Side-chain mutations in a minibinder against serine acetyltransferase

The target is serine acetyltransferase from Vibrionaceae.

Target sequence: MLLLIRLVTYCIRRILGINSQISYQCAIGRRVRLPHRGDGVIISKYASIGNGVTIFQQVTIGINESKDEKNKKIIIGDGCYISSGAKIISCRLGDNVKVAPNRVVYKDANDNETLL

Starting binder sequence: MSELEKFIKKESKDEEQFFYNIALTLIYDEDDDDENLPTQEEVKEIGEKLYKDFVKLIVKIVEAQ

Predicted structure:
């Protein structure tokens, strides 16, 4: 029975092309956008996503496994714009932060910053 | 909920999350700025219902043999 559930689910995933891995434990605010059906988006259960956030394809919002459990948090403020391929690792982004494509962010950012 | 159903839910959390991701990614599209969109909790409910109905179907198929 479990094998059949896993097999059929795998087939559905391949047919639909839904490749995101977004934790249902991750808090997600209102008016959040996932362009391109969230293709390749990975969001850890430790993440909190504010209102009005845009998260492009191939974005990873995750933790640094070497940190203490208490510091395994990612906070994305309201209005952030996270461009394709960016990696947000174990940090806090303030409100209205813009992250350039493929940027690796591992330090906190203040409100209204543009991370090139 | 039977012990079988409890075991299935425990051992298929990845599959349950996939059904949530189906609902989430189809509803939260880049072209939609409508404040009338379902909340995250409503999307979770949609995904959970899809998953529960899927599991029930699989159980019926297996038990029909």
């Amino acid at each position: 029975m479990l094998l059949l559930i896993r097999l059929v689910t795998y087939c559905i995933r391949r047919i639909l092309g839904i490749n995101s891995q977004i934790s249902y434990q991750c808090a997600i605010g209102r008016r959040v956008r996932l362009p391109h059906r969230g293709d390749g988006v990975i969001i850890s259960k430790y993440a909190s996503i504010g209102n009005g956030v845009t998260i492009f394809q191939q974005v990873t919002i995750g933790i640094n496994e070497s940190k203490d459990e208490k510091n395994k948090k990612i906070i994305i403020g309201d209005g952030c714009y996270i461009s394709s391929g960016a990696k947000i690792i174990s940090c806090r982004l303030g409100d209205n932060v813009k992250v350039a494509p493929n940027r690796v962010v591992y330090k906190d950012a203040n409100d209204n910053e543009t991370l090139l | 909920m039977s012990e079988l159903e409890k075991f299935i839910k425990k051992e298929s959390k990845d599959e349950e999350q996939f059904f949530y991701n189906i609902a989430l990614t189809l509803i939260y599209d880049e072209d939609d700025d409508d404040e009338n969109l379902p909340t995250q909790e409503e999307v979770k409910e949609i995904g959970e219902k899809l998953y529960k109905d899927f599991v029930k179907l699989i159980v019926k198929i297996v038990e029909a043999q």

All structures and effects on binding described here are computed predictions, untested by experiment.

The first candidate carries Q40->I, and predicted target binding is diminished. In helix 2 of the binder, Q40 hydrogen-bonds to the backbone of target C26 and I28 and rests against A27 and I28. With isoleucine, the binder cannot be placed reliably, so its new contacts are unknown. A hydrocarbon side chain cannot replace the hydrogen bonds of an amide, which may explain the loss. The starting design remains the running best.

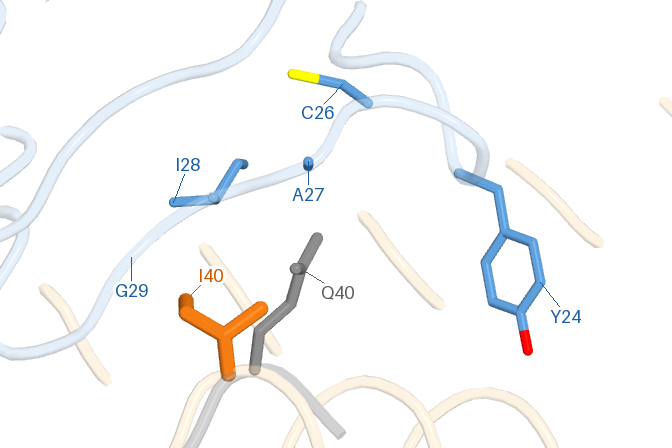
Q40->I near target C26, A27 and I28, with the old side chain gray, the new one orange and target residues blue. In every panel, a dashed line is a polar contact in that particular model; the discussion ignores those that don't recur across predictions.

After L24->V, the binder is predicted to bind more loosely. L24, in helix 1, lies against the hydrophobic target residues I22 and L34, while the valine candidate yields no dependable model of the complex. Valine is also hydrophobic but is shorter, suggesting that reach matters here. The mutation is dropped.

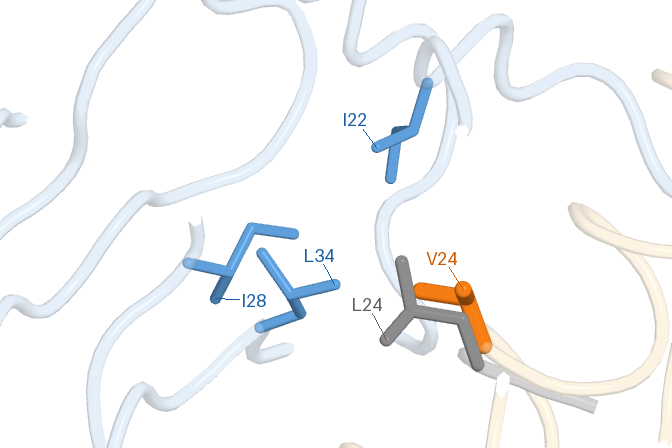
L24->V beside target I22, I28 and L34.

K13->M gives a binder expected to be on par with the running best. Neither lysine nor methionine at this helix 1 position keeps in contact with the target, so the added hydrophobic character apparently finds no partner. K13 stays.

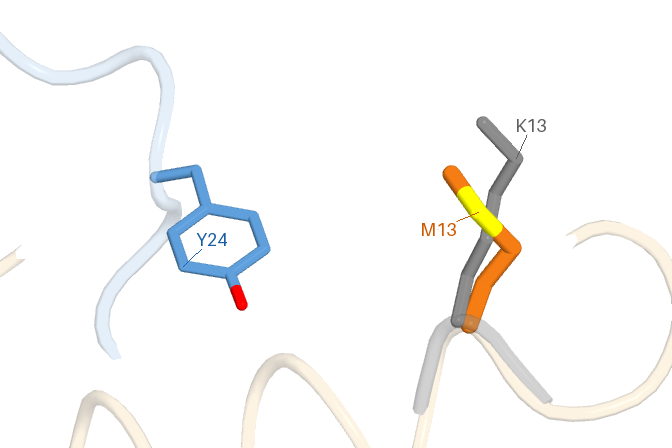
K13->M shown with target Y24.

For F18->K, the prediction is no difference. In helix 1, F18 touches target T9, I12, R13 and I18. Lysine keeps T9 and R13 and adds a backbone hydrogen bond to R13, while binder I22 and L26 pick up target R13 and I18, respectively. These gains may offset the loss of the ring and of contacts elsewhere. F18 is retained.

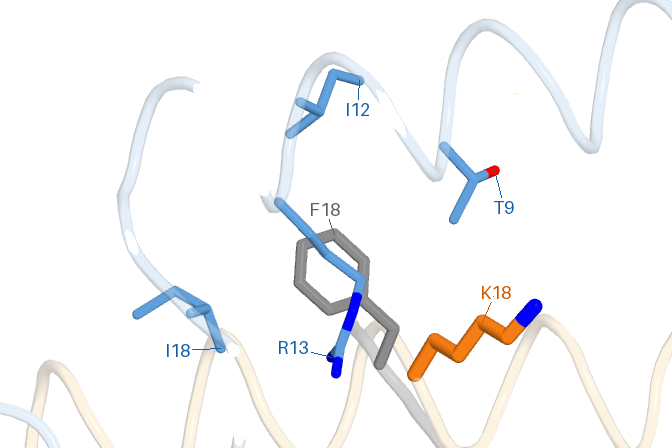
F18->K among target T9, I12, R13 and I18.

In mutant E35->N, modeled target binding is preserved. Binder loop residue E35 makes a backbone hydrogen bond to target R30, whereas asparagine has no lasting contact. That bond appears to contribute little, and the running best is unchanged.

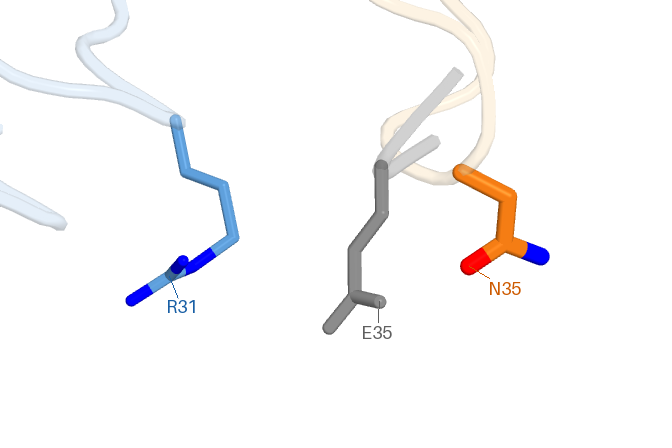
E35->N near target R31.

After L26->Y, the binder is predicted to bind more tightly. Leucine at this helix 1 position touches target R37. Tyrosine keeps that contact, adds a hydrogen bond to R37 and reaches target I18. A broad ring with a polar hydroxyl plausibly suits a site where a hydrophobic side chain sits near a charged one. This candidate becomes the running best.

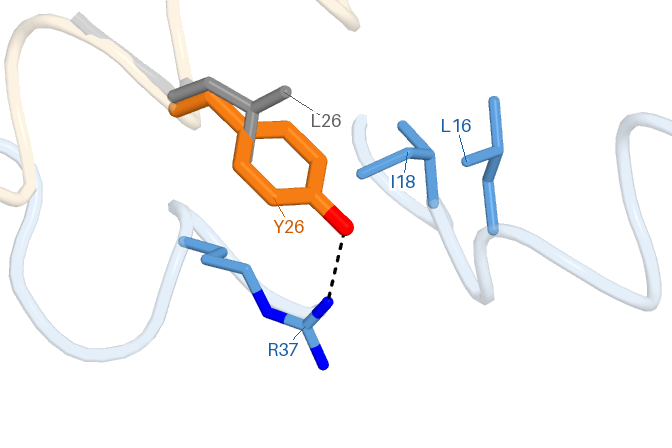
L26->Y beside target L16, I18 and R37.

F7->L gives a binder computed to be about as good as the running best. Early in helix 1, F7 covers target M1 and L2, while leucine keeps only M1. Among other shifts, binder E11 gains a salt bridge to target R6, perhaps balancing the reduced coverage. The mutation is not kept.

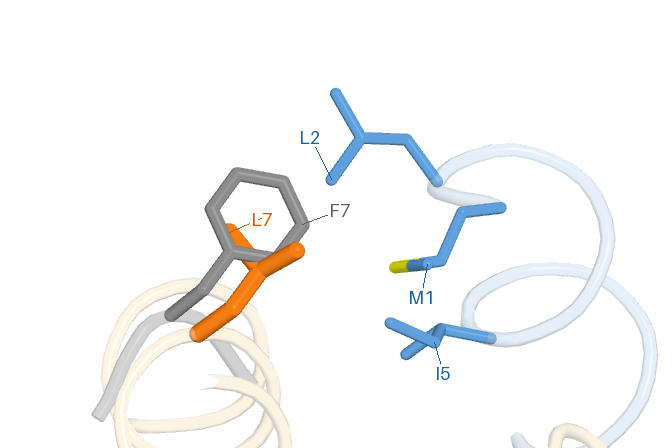
F7->L with target M1, L2 and I5.

For D32->I, the prediction is better binding. Both residues at this binder loop position make a backbone hydrogen bond to target R33. Elsewhere, binder E15 gains contact with target I5 and binder L24 loses target I28. These changes offer no clear explanation for the gain. I32 joins Y26 in the running best.

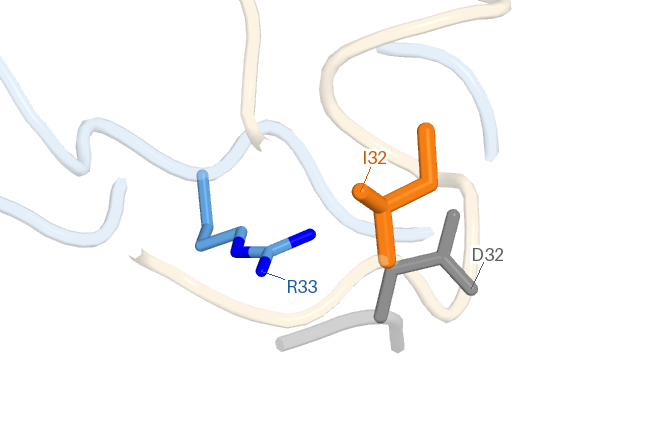
D32->I beside target R33.

Mutant F54->H preserves predicted target binding. F54, in helix 2, meets the hydrophobic target residues I5 and V8. The more polar histidine instead rests against target T9 and hydrogen-bonds to it. Together with shifts along helix 1, this looks like an even exchange of nonpolar contact for polar contact. F54 stays.

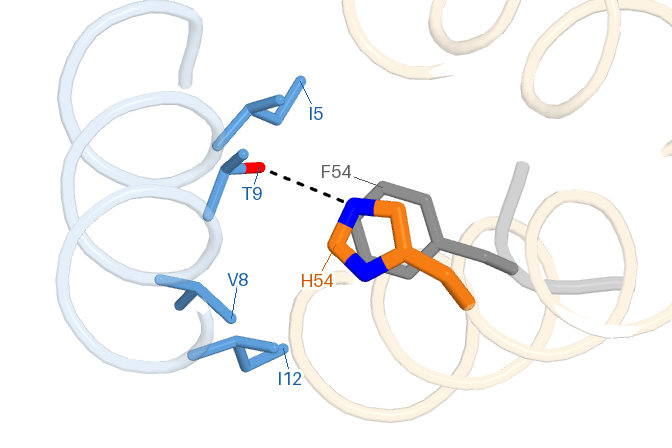
F54->H among target I5, V8, T9 and I12.

After T25->Q, the binder is expected to bind far more loosely. T25, in helix 1, sits against target R37, and the glutamine candidate has no reliably modeled bound position. Both side chains are polar, so the trouble may be that the longer one does not fit where compact threonine does, though no clash can be confirmed. The mutation is discarded.

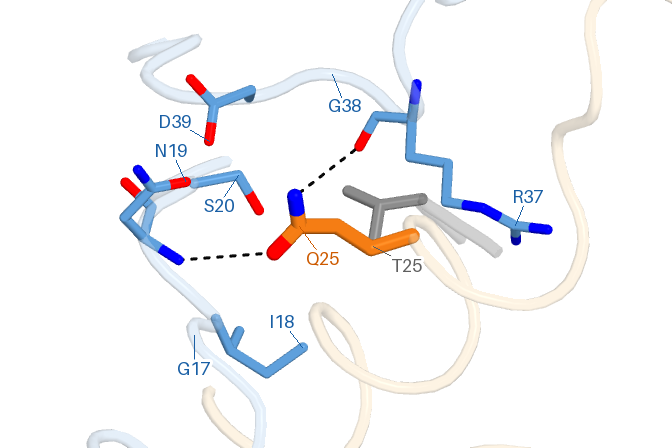
T25->Q near target I18, S20, R37 and G38.

E45->K leaves the binder predicted to match the running best. Neither residue at this helix 2 position engages the target consistently, which is probably why even a charge reversal is tolerated. E45 is retained.

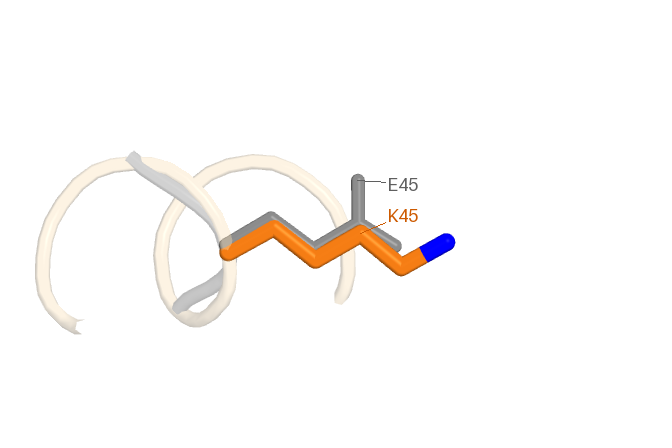
E45->K, with no target residue close enough to draw.

For V59->L, the computed result is no difference. V59, in helix 2, only grazes target M1, and the larger leucine establishes no persistent contact. Elsewhere, binder E15 trades a salt bridge with target R6 for one with R13. Position 59 seems peripheral, and valine stays.

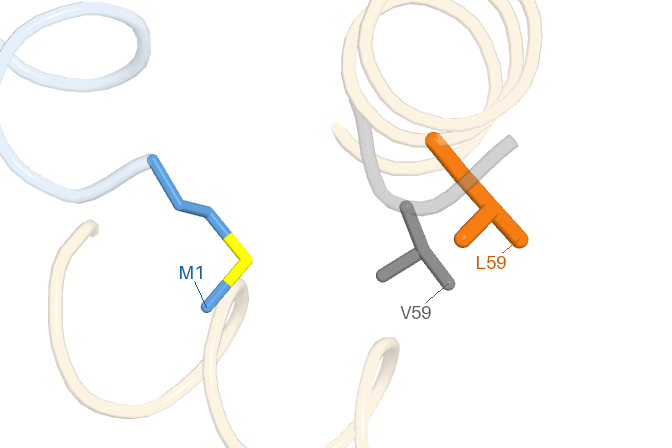
V59->L near target M1.

In mutant I22->V, predicted target binding is enhanced. Binder I22, in helix 1, merely brushes target L16 and I18, whereas valine settles against I18. Binder F18 also gains target L16, and binder E15 forms a salt bridge with target R13 while leaving I5 and R6. The smaller side chain may let the helix seat more comfortably. V22 is carried forward with Y26 and I32.

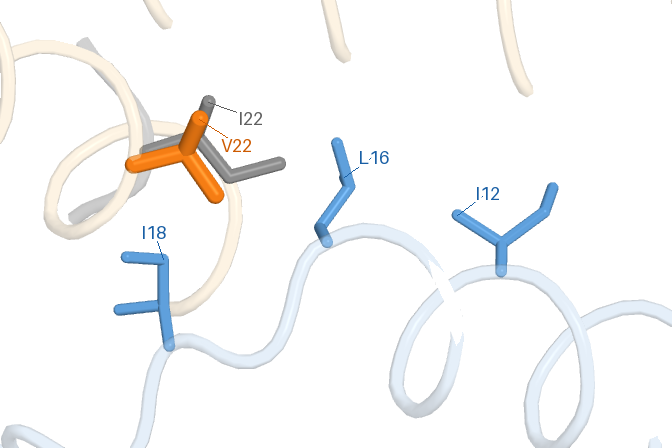
I22->V beside target I12, L16 and I18.

After E15->Y, the modeled binder holds the target more loosely. E15, in helix 1, touches target T9 and forms a salt bridge with R13. Tyrosine touches both but has no negative charge to pair with the arginine. Binder D14 takes up a salt bridge to R13, apparently without making up the loss, and binder F19 and I61 lose hydrophobic contacts. E15 stays.

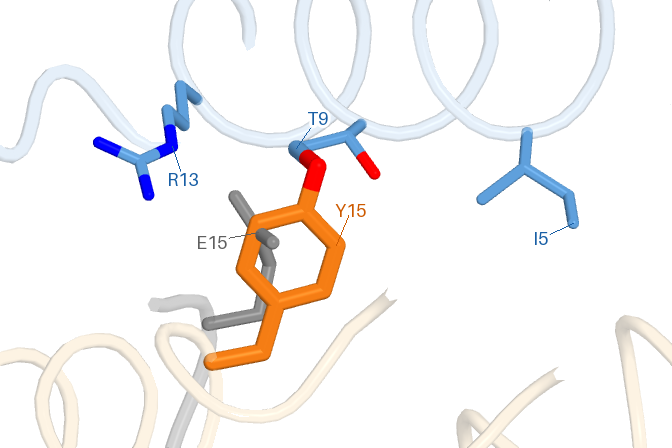
E15->Y with target I5, T9 and R13.

L37->Y gives a binder predicted to be far poorer than the running best. In the binder loop, L37 lies against target R31 and R33. Tyrosine keeps R31 and hydrogen-bonds to the backbone of target V32, but binder I32 and D34 lose their bonds to target R33, and binder D29 leaves target P35. New salt bridges form, yet the rearranged loop contacts seem to cost more than they return. L37 is retained.

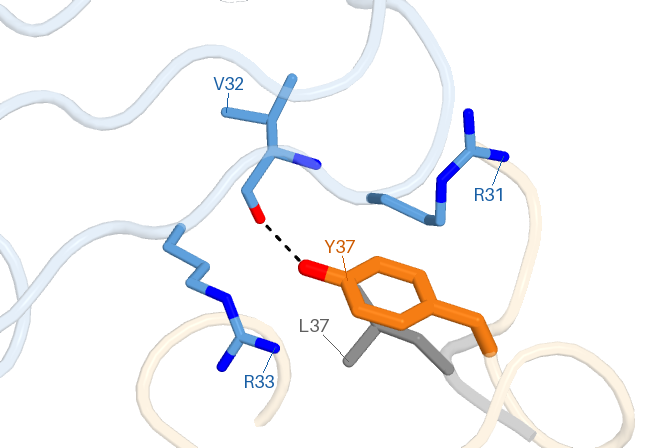
L37->Y beside target R31, V32 and R33.

For S12->L, the prediction is better binding. The small, polar serine in helix 1 has no sustained target contact, while leucine reaches I5 and T9 on the target helix. Binder V62 also gains contact with I5. Leucine probably fills unused space along this largely hydrophobic surface, and its preference for helices may help. L12 enters the running best.

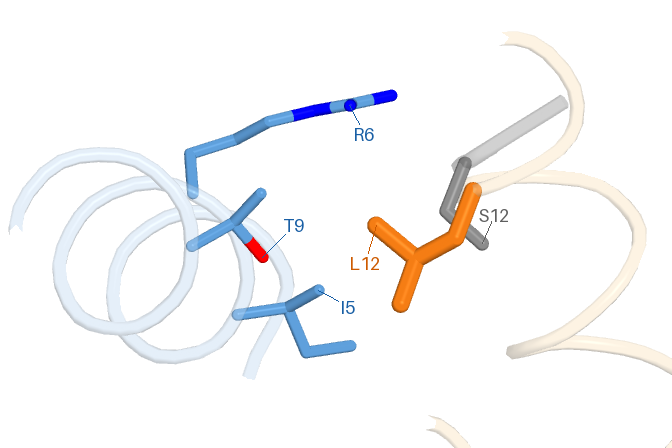
S12->L near target I5, R6 and T9.

Mutant N21->I shows diminished target binding in the prediction. N21, in helix 1, hydrogen-bonds to target S20 and to the backbone of target I22. Isoleucine gives up both bonds and touches target I18 instead. The new hydrophobic contact appears to be a poor substitute for a well-placed amide, and N21 stays.

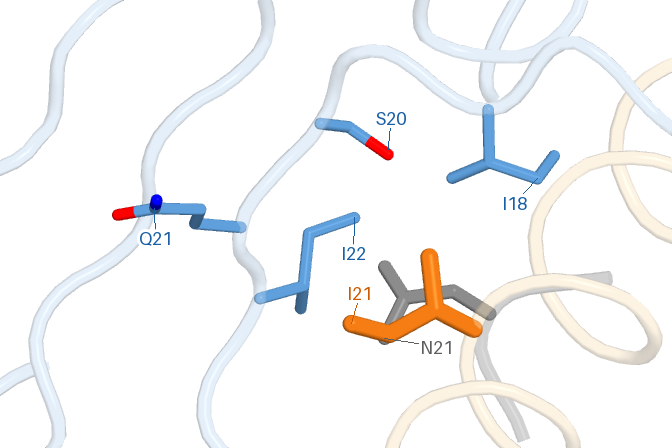
N21->I among target I18, S20, Q21 and I22.

After F7->L, now applied to the updated running best, the binder is expected to bind as before. Phenylalanine contacts target M1 and L2, while leucine only skims M1. The same outcome in both backgrounds suggests that the aromatic ring is dispensable. The running best is unchanged.

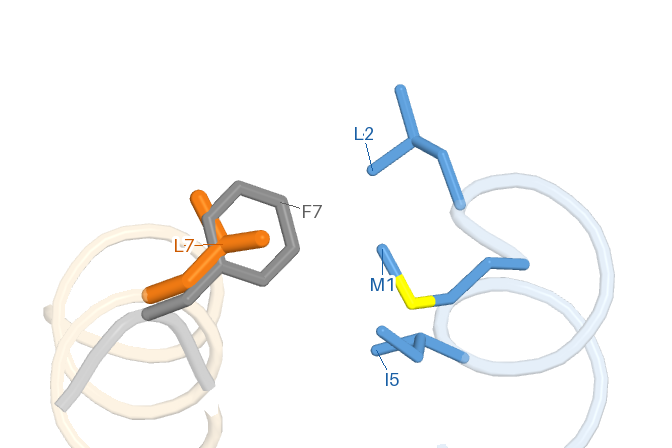
F7->L beside target M1, L2 and I5.

The best design overall carries S12->L + I22->V + L26->Y + D32->I. It is predicted to bind far better than the starting design, and its interface is modeled with confidence.

Final binder sequence: MSELEKFIKKELKDEEQFFYNVALTYIYDEDIDDENLPTQEEVKEIGEKLYKDFVKLIVKIVEAQ

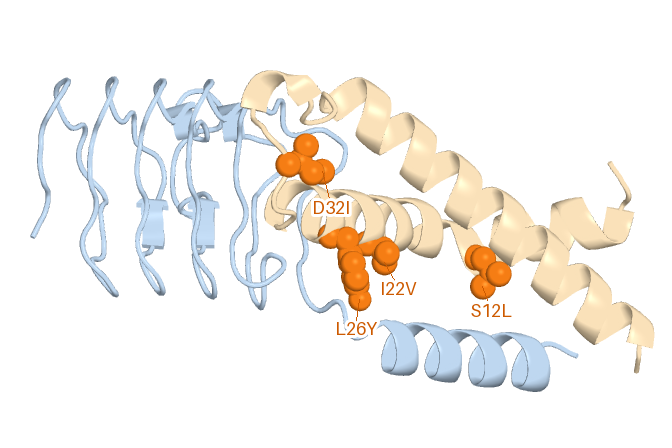
The whole final complex, with the target pale blue, the binder pale orange and side chains that differ from the start as orange spheres.

Against this target, the predictions favor hydrophobic side chains sized to their sites. On the binder, these are leucine at 12 against target I5 and T9, compact valine at 22 against target I18, and leucine at 24 against target I22, I28 and L34. Tyrosine at 26 spans target I18 and R37. In the binder loop, leucine at 37 suits target R31 and R33, and isoleucine is preferred to aspartate at 32 for reasons the contacts leave open.

The predictions also favor keeping polar side chains that have specific partners: binder N21 and Q40 for hydrogen bonds to the target backbone, acidic E15 opposite target R13, and small T25 beside target R37. They argue against replacing those amides with isoleucine, exchanging the charge at 15 for an aromatic ring, shortening 24 and, above all, placing larger residues such as glutamine at 25 or tyrosine at 37. The mutations tried at binder positions 7, 13, 18, 35, 45, 54 and 59 make little predicted difference.